# Mutating a minibinder against antitoxin HigA-2

Target, the bacterial antitoxin HigA-2: MTRKKRNSRILQEVHEMASDLHRIGLIDKRRMREFDALCHLDVHEMPPQKIKSLRQQARVSQAVFAALLNTSVSTVQKWEIGDKKPSGPSLKLLNLIERKGLEAVL

Starting binder: DDDDDDEEEIRILLLLLDFIIDSLEKKPDYEKFADQLDELRSMRKRARDLDGDGSKDYVKDYRIYAREFRYVLREIRKAQ

Folding the sequences together gives this model.
């Protein structure tokens, strides 16, 4: 296990600070999204049901979702039934979609 | 054994502090935030000195930094 757990706590604090600044108008929405990305400390596992939910909210088929993520339909199918976990790059993209919507990938 | 990522975390903190200081400095009424700007600049300097000092124990005090930052935000909101 790396020291990423301690990284997560510090960057989580920084992310909360940025969120507070956004609420009082000191940083705008675009800047807030940059801190969301920089402080992406909880690149958390994406449960199969959450992945399916993201796709269904975007109203796309598994084939279209796979094409948008530059991966195979088989991979998306396996993610949604739990036979495969998203890898680092794919997991980061899925977390980005969760936070900013599918348009962040377009 | 390269397991210290504390420098990256501190650089992200410094980026946040840079953004806040820049945002306040660009306000037409920036002078009403002079005390808060001084405190934020002090916090930025301490974070820079920590990175150069090489003391890993200072990371244990990050909650103190977060508390100080939240106090400064409260004062900024009061000054608005």
């Amino acid at each position: 296990m790396t020291r990423k757990k301690r990284n997560s706590r510090i960057l989580q604090e920084v992310h909360e600070m940025a969120s507070d600044l956004h609420r009082i108008g000191l940083i705008d929405k675009r800047r807030m999204r940059e801190f969301d990305a920089l402080c992406h400390l909880d690149v958390h596992e994406m449960p199969p049901q959450k992945i399916k939910s993201l796709r269904q909210q975007a109203r796309v088929s598994q084939a279209v979702f796979a094409a948008l993520l530059n991966t195979s339909v088989s991979t998306v199918q396996k993610w949604e039934i739990g036979d495969k976990k998203p890898s680092g790059p794919s997991l980061k993209l899925l977390n980005l979609i969760e936070r900013k919507g599918l348009e962040a990938v377009l | 054994d390269d397991d210290d990522d504390d420098e990256e975390e501190i650089r992200i903190l410094l980026l946040l502090l840079d953004f806040i200081i820049d945002s306040l400095e660009k306000k037409p009424d920036y002078e009403k935030f002079a005390d808060q700007l001084d405190e934020l600049r002090s916090m930025r300097k301490r974070a820079r000195d920590l990175d150069g000092d090489g003391s890993k124990d200072y990371v244990k005090d990050y909650r103190i930094y977060a508390r100080e930052f939240r106090y400064v935000l409260r004062e900024i909101r009061k000054a608005q």

All structures and binding changes described here are computed predictions, not experimental observations.

## D4E/F69M

The starting binder serves as the first template. Its D4 makes no steady contact, while F69, in helix 3, packs against target M17 and L21. Predicted binding is weaker, and the mutant cannot be placed reliably. Flexible methionine may fill this hydrophobic site less well than a ring.

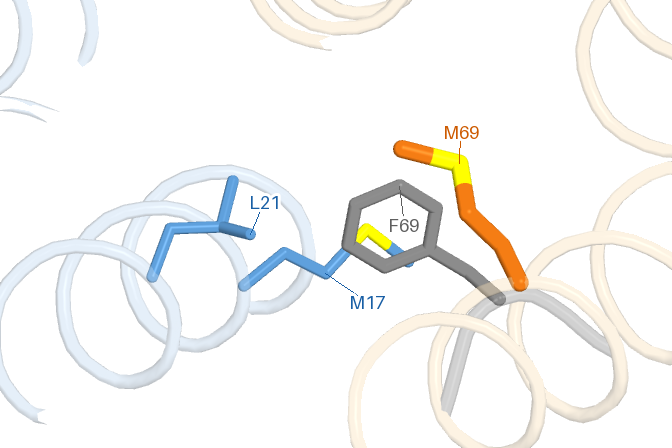
F69M beside target M17 and L21, with the old side chain gray, the new one orange and target residues blue. Throughout, dashed lines are the polar contacts of just the one model drawn; the text follows the consensus of the predictions, so the two can differ.

## Y62S/R70Y

In helix 3, Y62 covers target I10, E13 and V14, and R70 forms salt bridges with target E13 and E16. Predicted affinity falls, with no clear binding mode. Serine gives up a large packing surface and tyrosine a positive charge; either could matter.

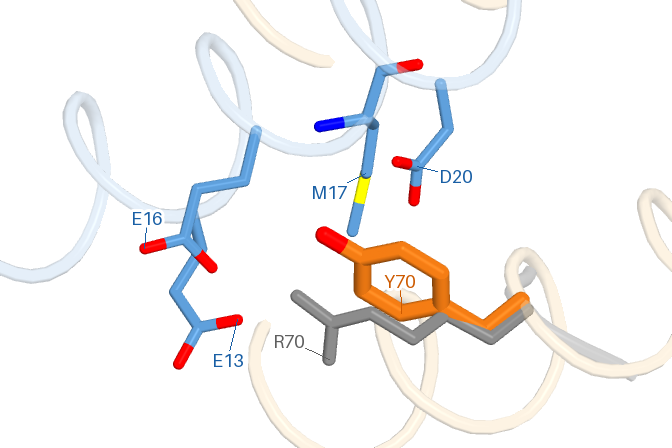
R70Y near target E13, E16, M17 and D20.

## E9N/I12Y

In helix 1, E9 lies against target N7, I10 and L11, and I12 against target L11 and L38. The modelled interaction gets weaker and its geometry uncertain. Lost charge or crowding by tyrosine could be responsible.

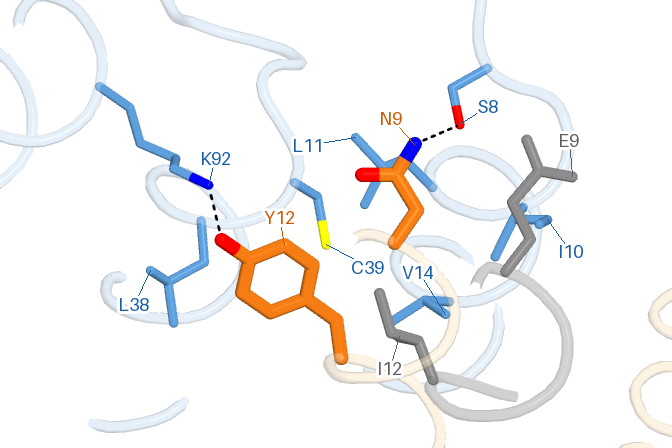
E9N/I12Y near target S8, I10, L11 and L38.

## L16Y/Y62H

Binder L16 nestles among target V14, M17, A18, L21 and F35, while Y62 covers the target's I10 region. This mutant is expected to be a weaker binder and has no dependable pose. Tyrosine may overfill the first site, and histidine may be too polar for the second.

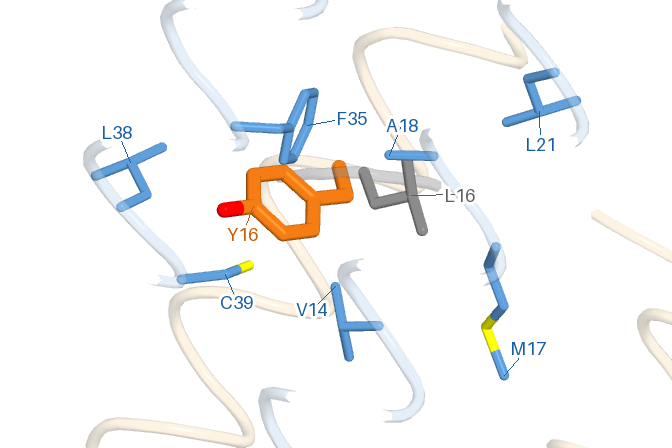
L16Y among target V14, M17, A18, L21 and F35.

## D5E/D49E

Binder D5 grazes target R3 and N7, and D49, in helix 2, has no lasting contact. Predicted binding is essentially unchanged, so the template stays. E5 now rests against target K5, while E49 finds no partner. Both mutations preserve charge outside the hydrophobic core, which probably explains the tolerance.

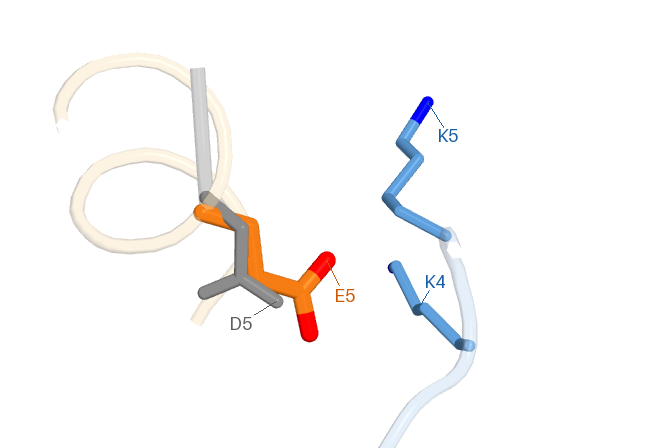
D5E beside target K4 and K5.

## V59F/F69H

Binder V59 touches target I10, and F69 sits against target M17 and L21. Predicted affinity drops, and the placement is unreliable. Histidine retains a ring but may be too polar for these partners, although added bulk at 59 could also be the cause.

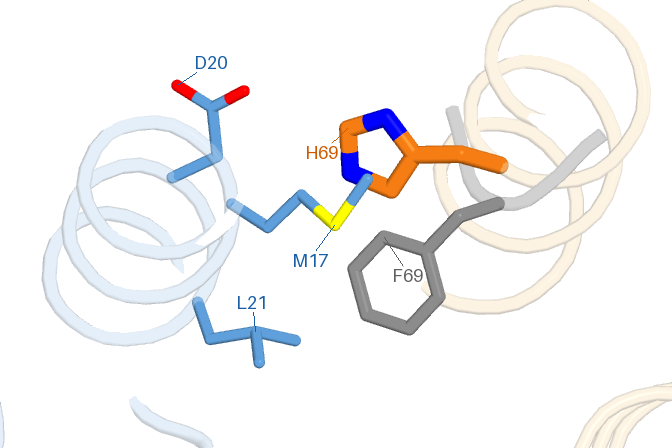
F69H near target M17, D20 and L21.

## E9N/R70Y

These mutations neutralize binder E9, beside target I10 and L11, and R70, paired with target E13 and E16. Predicted binding is much weaker, with no trustworthy pose. Both have appeared in earlier weakened mutants, suggesting that at least one is unfavorable.

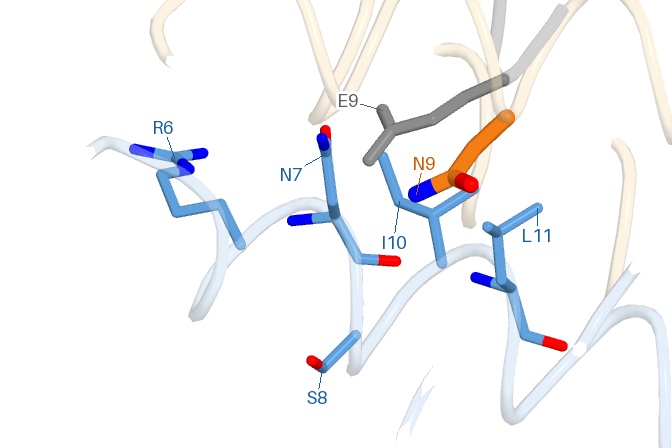
E9N near target R6, S8, I10 and L11.

## S23E/Y62W

Binder S23 hydrogen-bonds to the backbone of target L26, and Y62 meets target I10, E13 and V14. The modelled interaction is about as strong as before, and the template is kept. E23 only brushes L26, while W62 retains I10 and E13. Binder R70 loses its bridge to target E13, but binder R63 escapes a like-charge approach to target R9, so the changes may cancel.

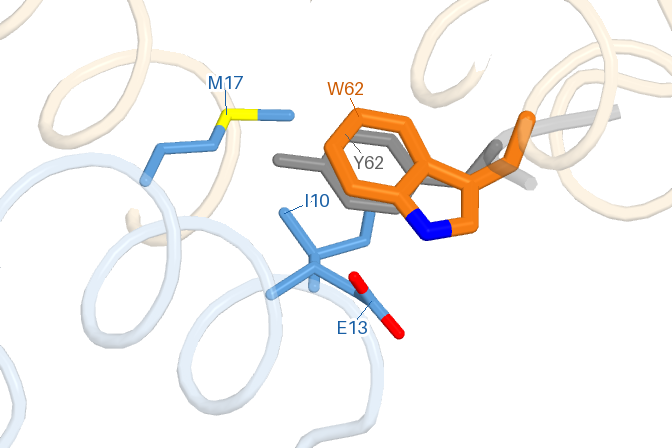
W62 of the Y62W mutation against target I10, E13 and M17.

## L16I/R63E

Binder L16 fills the hydrophobic site around target A18, and R63 lies near the similarly charged target R9. The pair is expected to hurt binding, and no convincing pose emerges. Since reversing the charge should relieve repulsion, isoleucine's different branching is the likelier problem, though it is not tested alone.

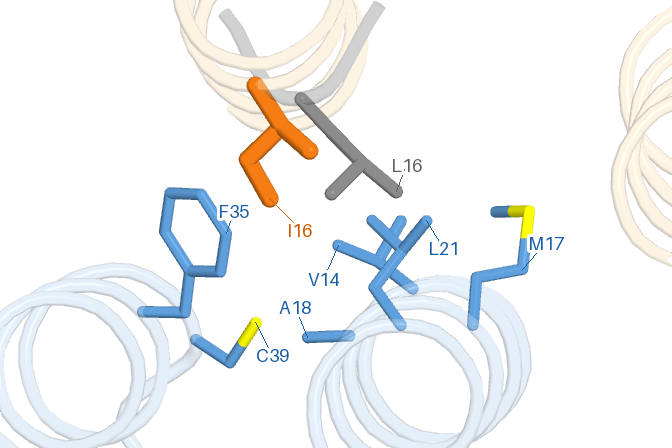
L16I among target V14, M17, A18, L21 and F35.

## F19M/Y65K

Binder F19 packs against target R31 and F35, whereas Y65 only skims target M17. Predicted affinity falls, leaving the arrangement uncertain. Both mutations remove aromatic rings, and the loss beside F35 plausibly costs more.

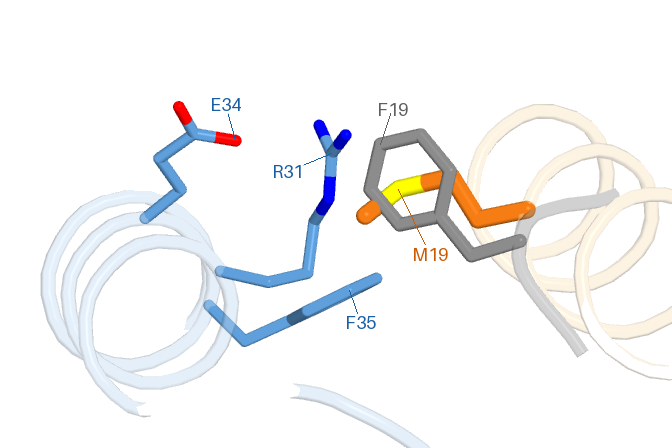
F19M near target R31, E34 and F35.

## Y62F/R77E

Binder Y62 contacts target I10, E13 and V14, and R77, late in helix 3, hardly reaches target I24. Predicted binding is stronger, and this mutant becomes the template. F62 packs against I10, E13 and M17. E77 forms a salt bridge with target R23 and leans on I24, whose backbone now hydrogen-bonds to binder Q80. Both the more hydrophobic ring and the complementary charge may contribute.

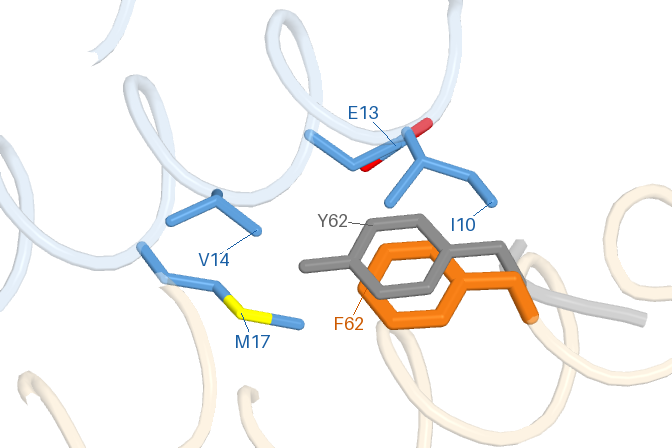
Y62F beside target I10, E13, V14 and M17.

## F69L/R70L

In the new template, F69 still meets target M17 and L21, and R70 pairs with target E13. The modelled interaction gets far weaker, with no well-defined pose. Leucine may be too small at 69 and poorly suited to the acidic surface facing 70.

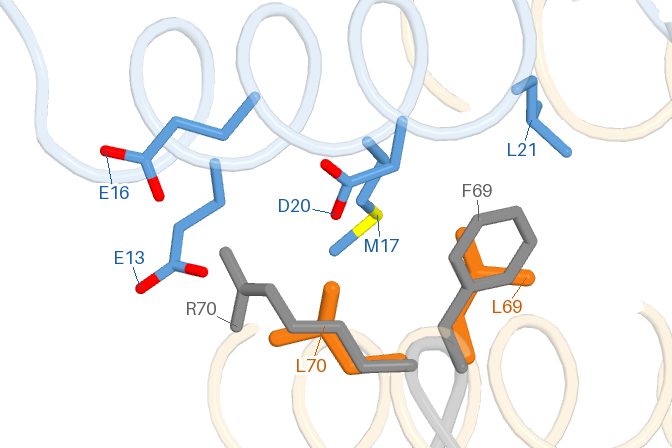
F69L/R70L near target E13, E16, M17, D20 and L21.

## L16A/I20L

Binder L16 contacts target M17, A18, L21 and F35; one turn along, I20 touches target L21 and L26. Predicted affinity falls sharply, and the binder's position is unresolved. Alanine probably leaves a cavity at 16, though I20L may add to the loss.

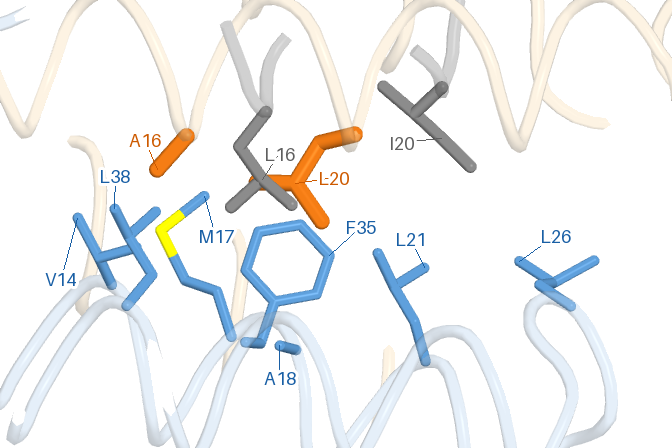
L16A/I20L among target M17, A18, L21, L26 and F35.

## I12M/F69R

Binder I12 sits among target L11, F35 and L38, and F69 against target M17 and L21. This mutant is expected to be a much weaker binder and lacks a credible pose. Burying arginine's charge in hydrophobic surroundings is probably costly, and methionine may be too long at 12.

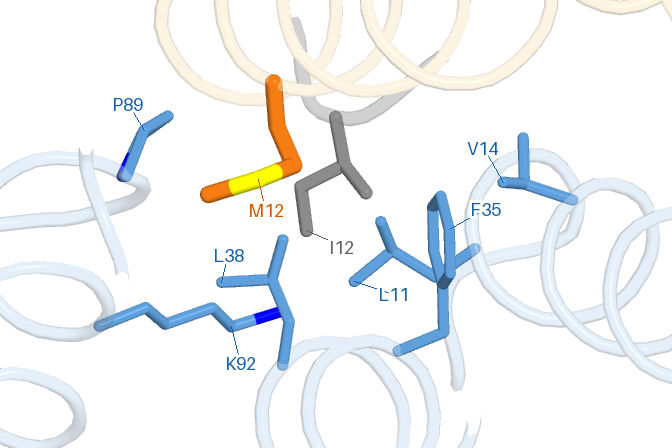
I12M near target L11, V14, F35 and L38.

## F19Y/I20A

Binder F19 lies against target R31 and F35, and I20 against target L21 and L26. Predicted affinity rises, making this the next template. Y19 keeps both contacts and adds a hydrogen bond to target E34. A20 touches only L21, while binder S23 now packs against L26. The hydroxyl may supply the gain, or alanine may let the helix settle more comfortably.

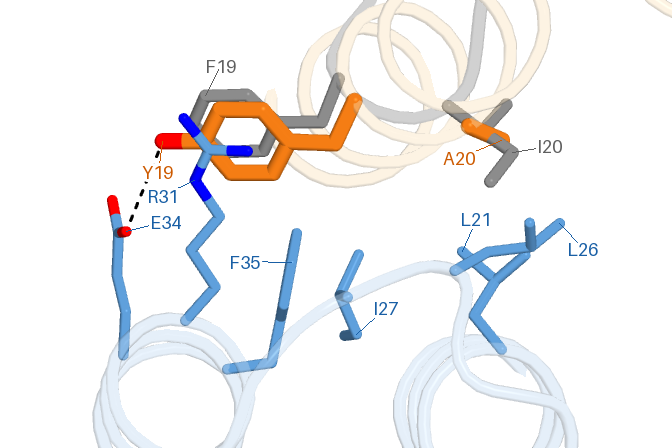
F19Y/I20A near target L21, L26, R31, E34 and F35.

## I12V/I76V

Binder I12 now touches target V14, F35 and L38, and I76 touches target I24 and L26. Predicted binding hardly changes, and neither mutation is kept. V12 contacts target L11, F35 and L38, V76 retains only I24, and binder E8 gains a hydrogen bond to target H40. Small rearrangements apparently compensate for the trimming.

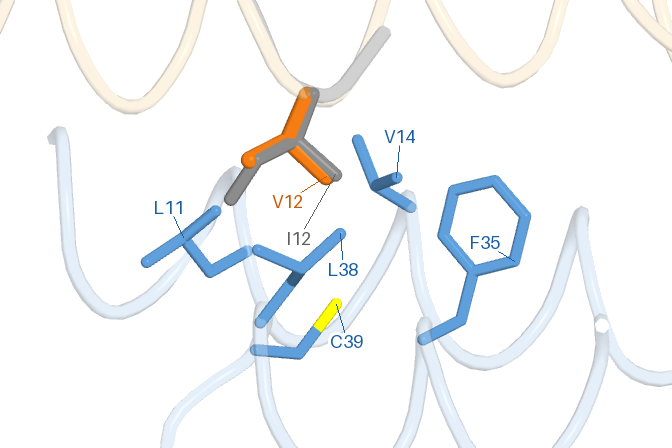
I12V among target L11, V14, F35 and L38.

## R70S/E77F

Here binder R70 bridges to target D20, while E77 bridges to target R23 and packs against I24. Predicted affinity stays level, so the template stands. S70 makes no steady contact, and F77 keeps only I24. The contacts do not explain why losing both bridges costs so little, but arginine at 70 appears dispensable in this setting.

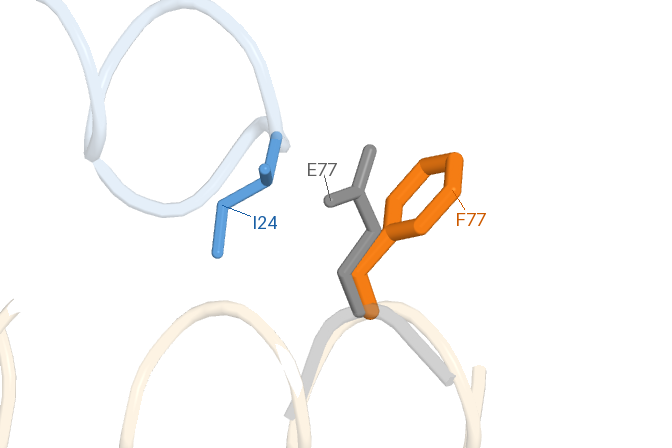
E77F beside target I24.

## D1S/E9D

Binder D1, at the N-terminus, has no stable partner, and E9 rests on target I10 and L11. The modelled interaction gets stronger, and both mutations enter the template. S1 remains free. D9 keeps the packing and adds a salt bridge to target R6 and a hydrogen bond to target S8. The shorter acid probably positions its charge better, a charge the earlier asparagine lacked, though D1S may contribute.

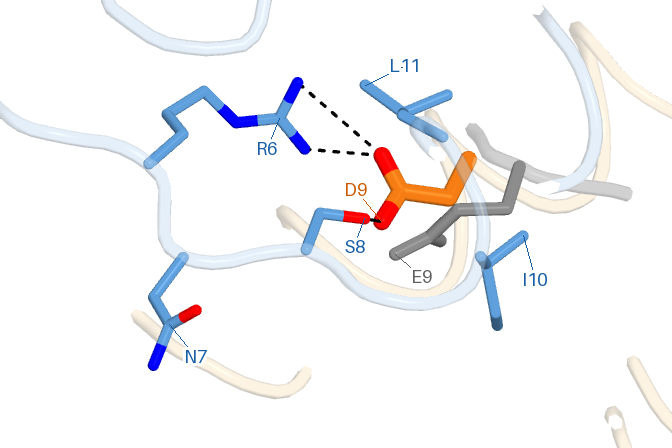
E9D near target R6, S8, I10 and L11.

## F62L/F69Q

Binder F62 spans target I10, E13, V14 and M17, and F69 covers target M17 and L21. Predicted binding is weaker, and the template is retained. L62 shifts to target R9, I10 and E13, while Q69 keeps only M17. Binder Y19 and R70 also lose their bonds to target E34 and E13, respectively. Reduced coverage of the hydrophobic surface is the likely cause.

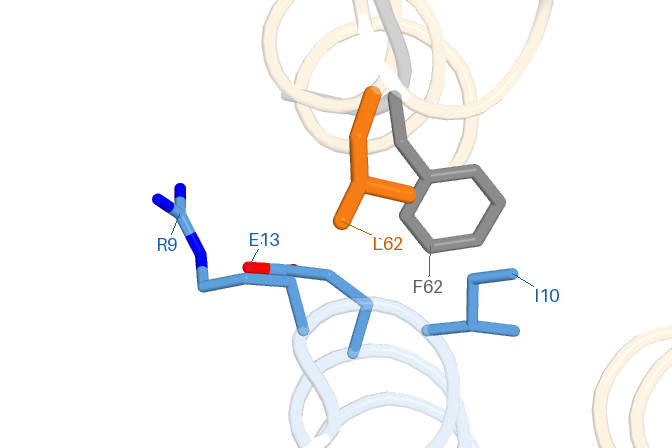
F62L beside target R9, I10 and E13.

## The resulting design

The best design carries D1S/E9D/F19Y/I20A/Y62F/R77E. It has a confidently modelled interface and is expected to bind far more strongly than the starting binder.

Final binder: SDDDDDEEDIRILLLLLDYAIDSLEKKPDYEKFADQLDELRSMRKRARDLDGDGSKDYVKDFRIYAREFRYVLREIEKAQ

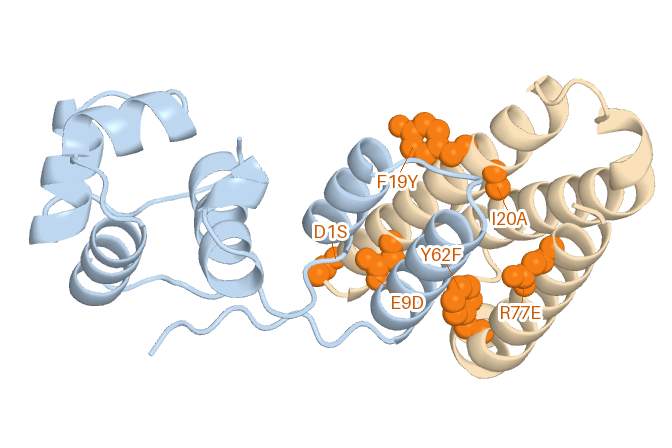
The final complex, with the target pale blue, the binder pale orange and side chains that differ from the start as orange spheres.

## What the predictions favor

Binder helices 1 and 3 carry the interface. Because every mutant changes two residues, individual preferences remain inferences.

At the core, the predictions favor leucine at binder position 16, against target M17, A18, L21 and F35, and phenylalanine at 69, against target M17 and L21. Every mutant altering either has weaker predicted binding. Position 62 suits a large aromatic residue, with phenylalanine in the best design. Position 12 suits isoleucine or valine, and alanine suffices at 20.

Around the rim, the favored binder has aspartate at 9 for target R6 and S8, and tyrosine at 19 for target E34 and F35. Glutamate at 77 and arginine at 70 complement nearby target charges, but can be replaced together by phenylalanine and serine without predicted loss.

The predictions argue against reshaping 16 or 69, placing smaller or more polar residues at 62, enlarging 12, and removing the charge at 9 or the ring at 19. Tyrosine and leucine at 70 are also suspect.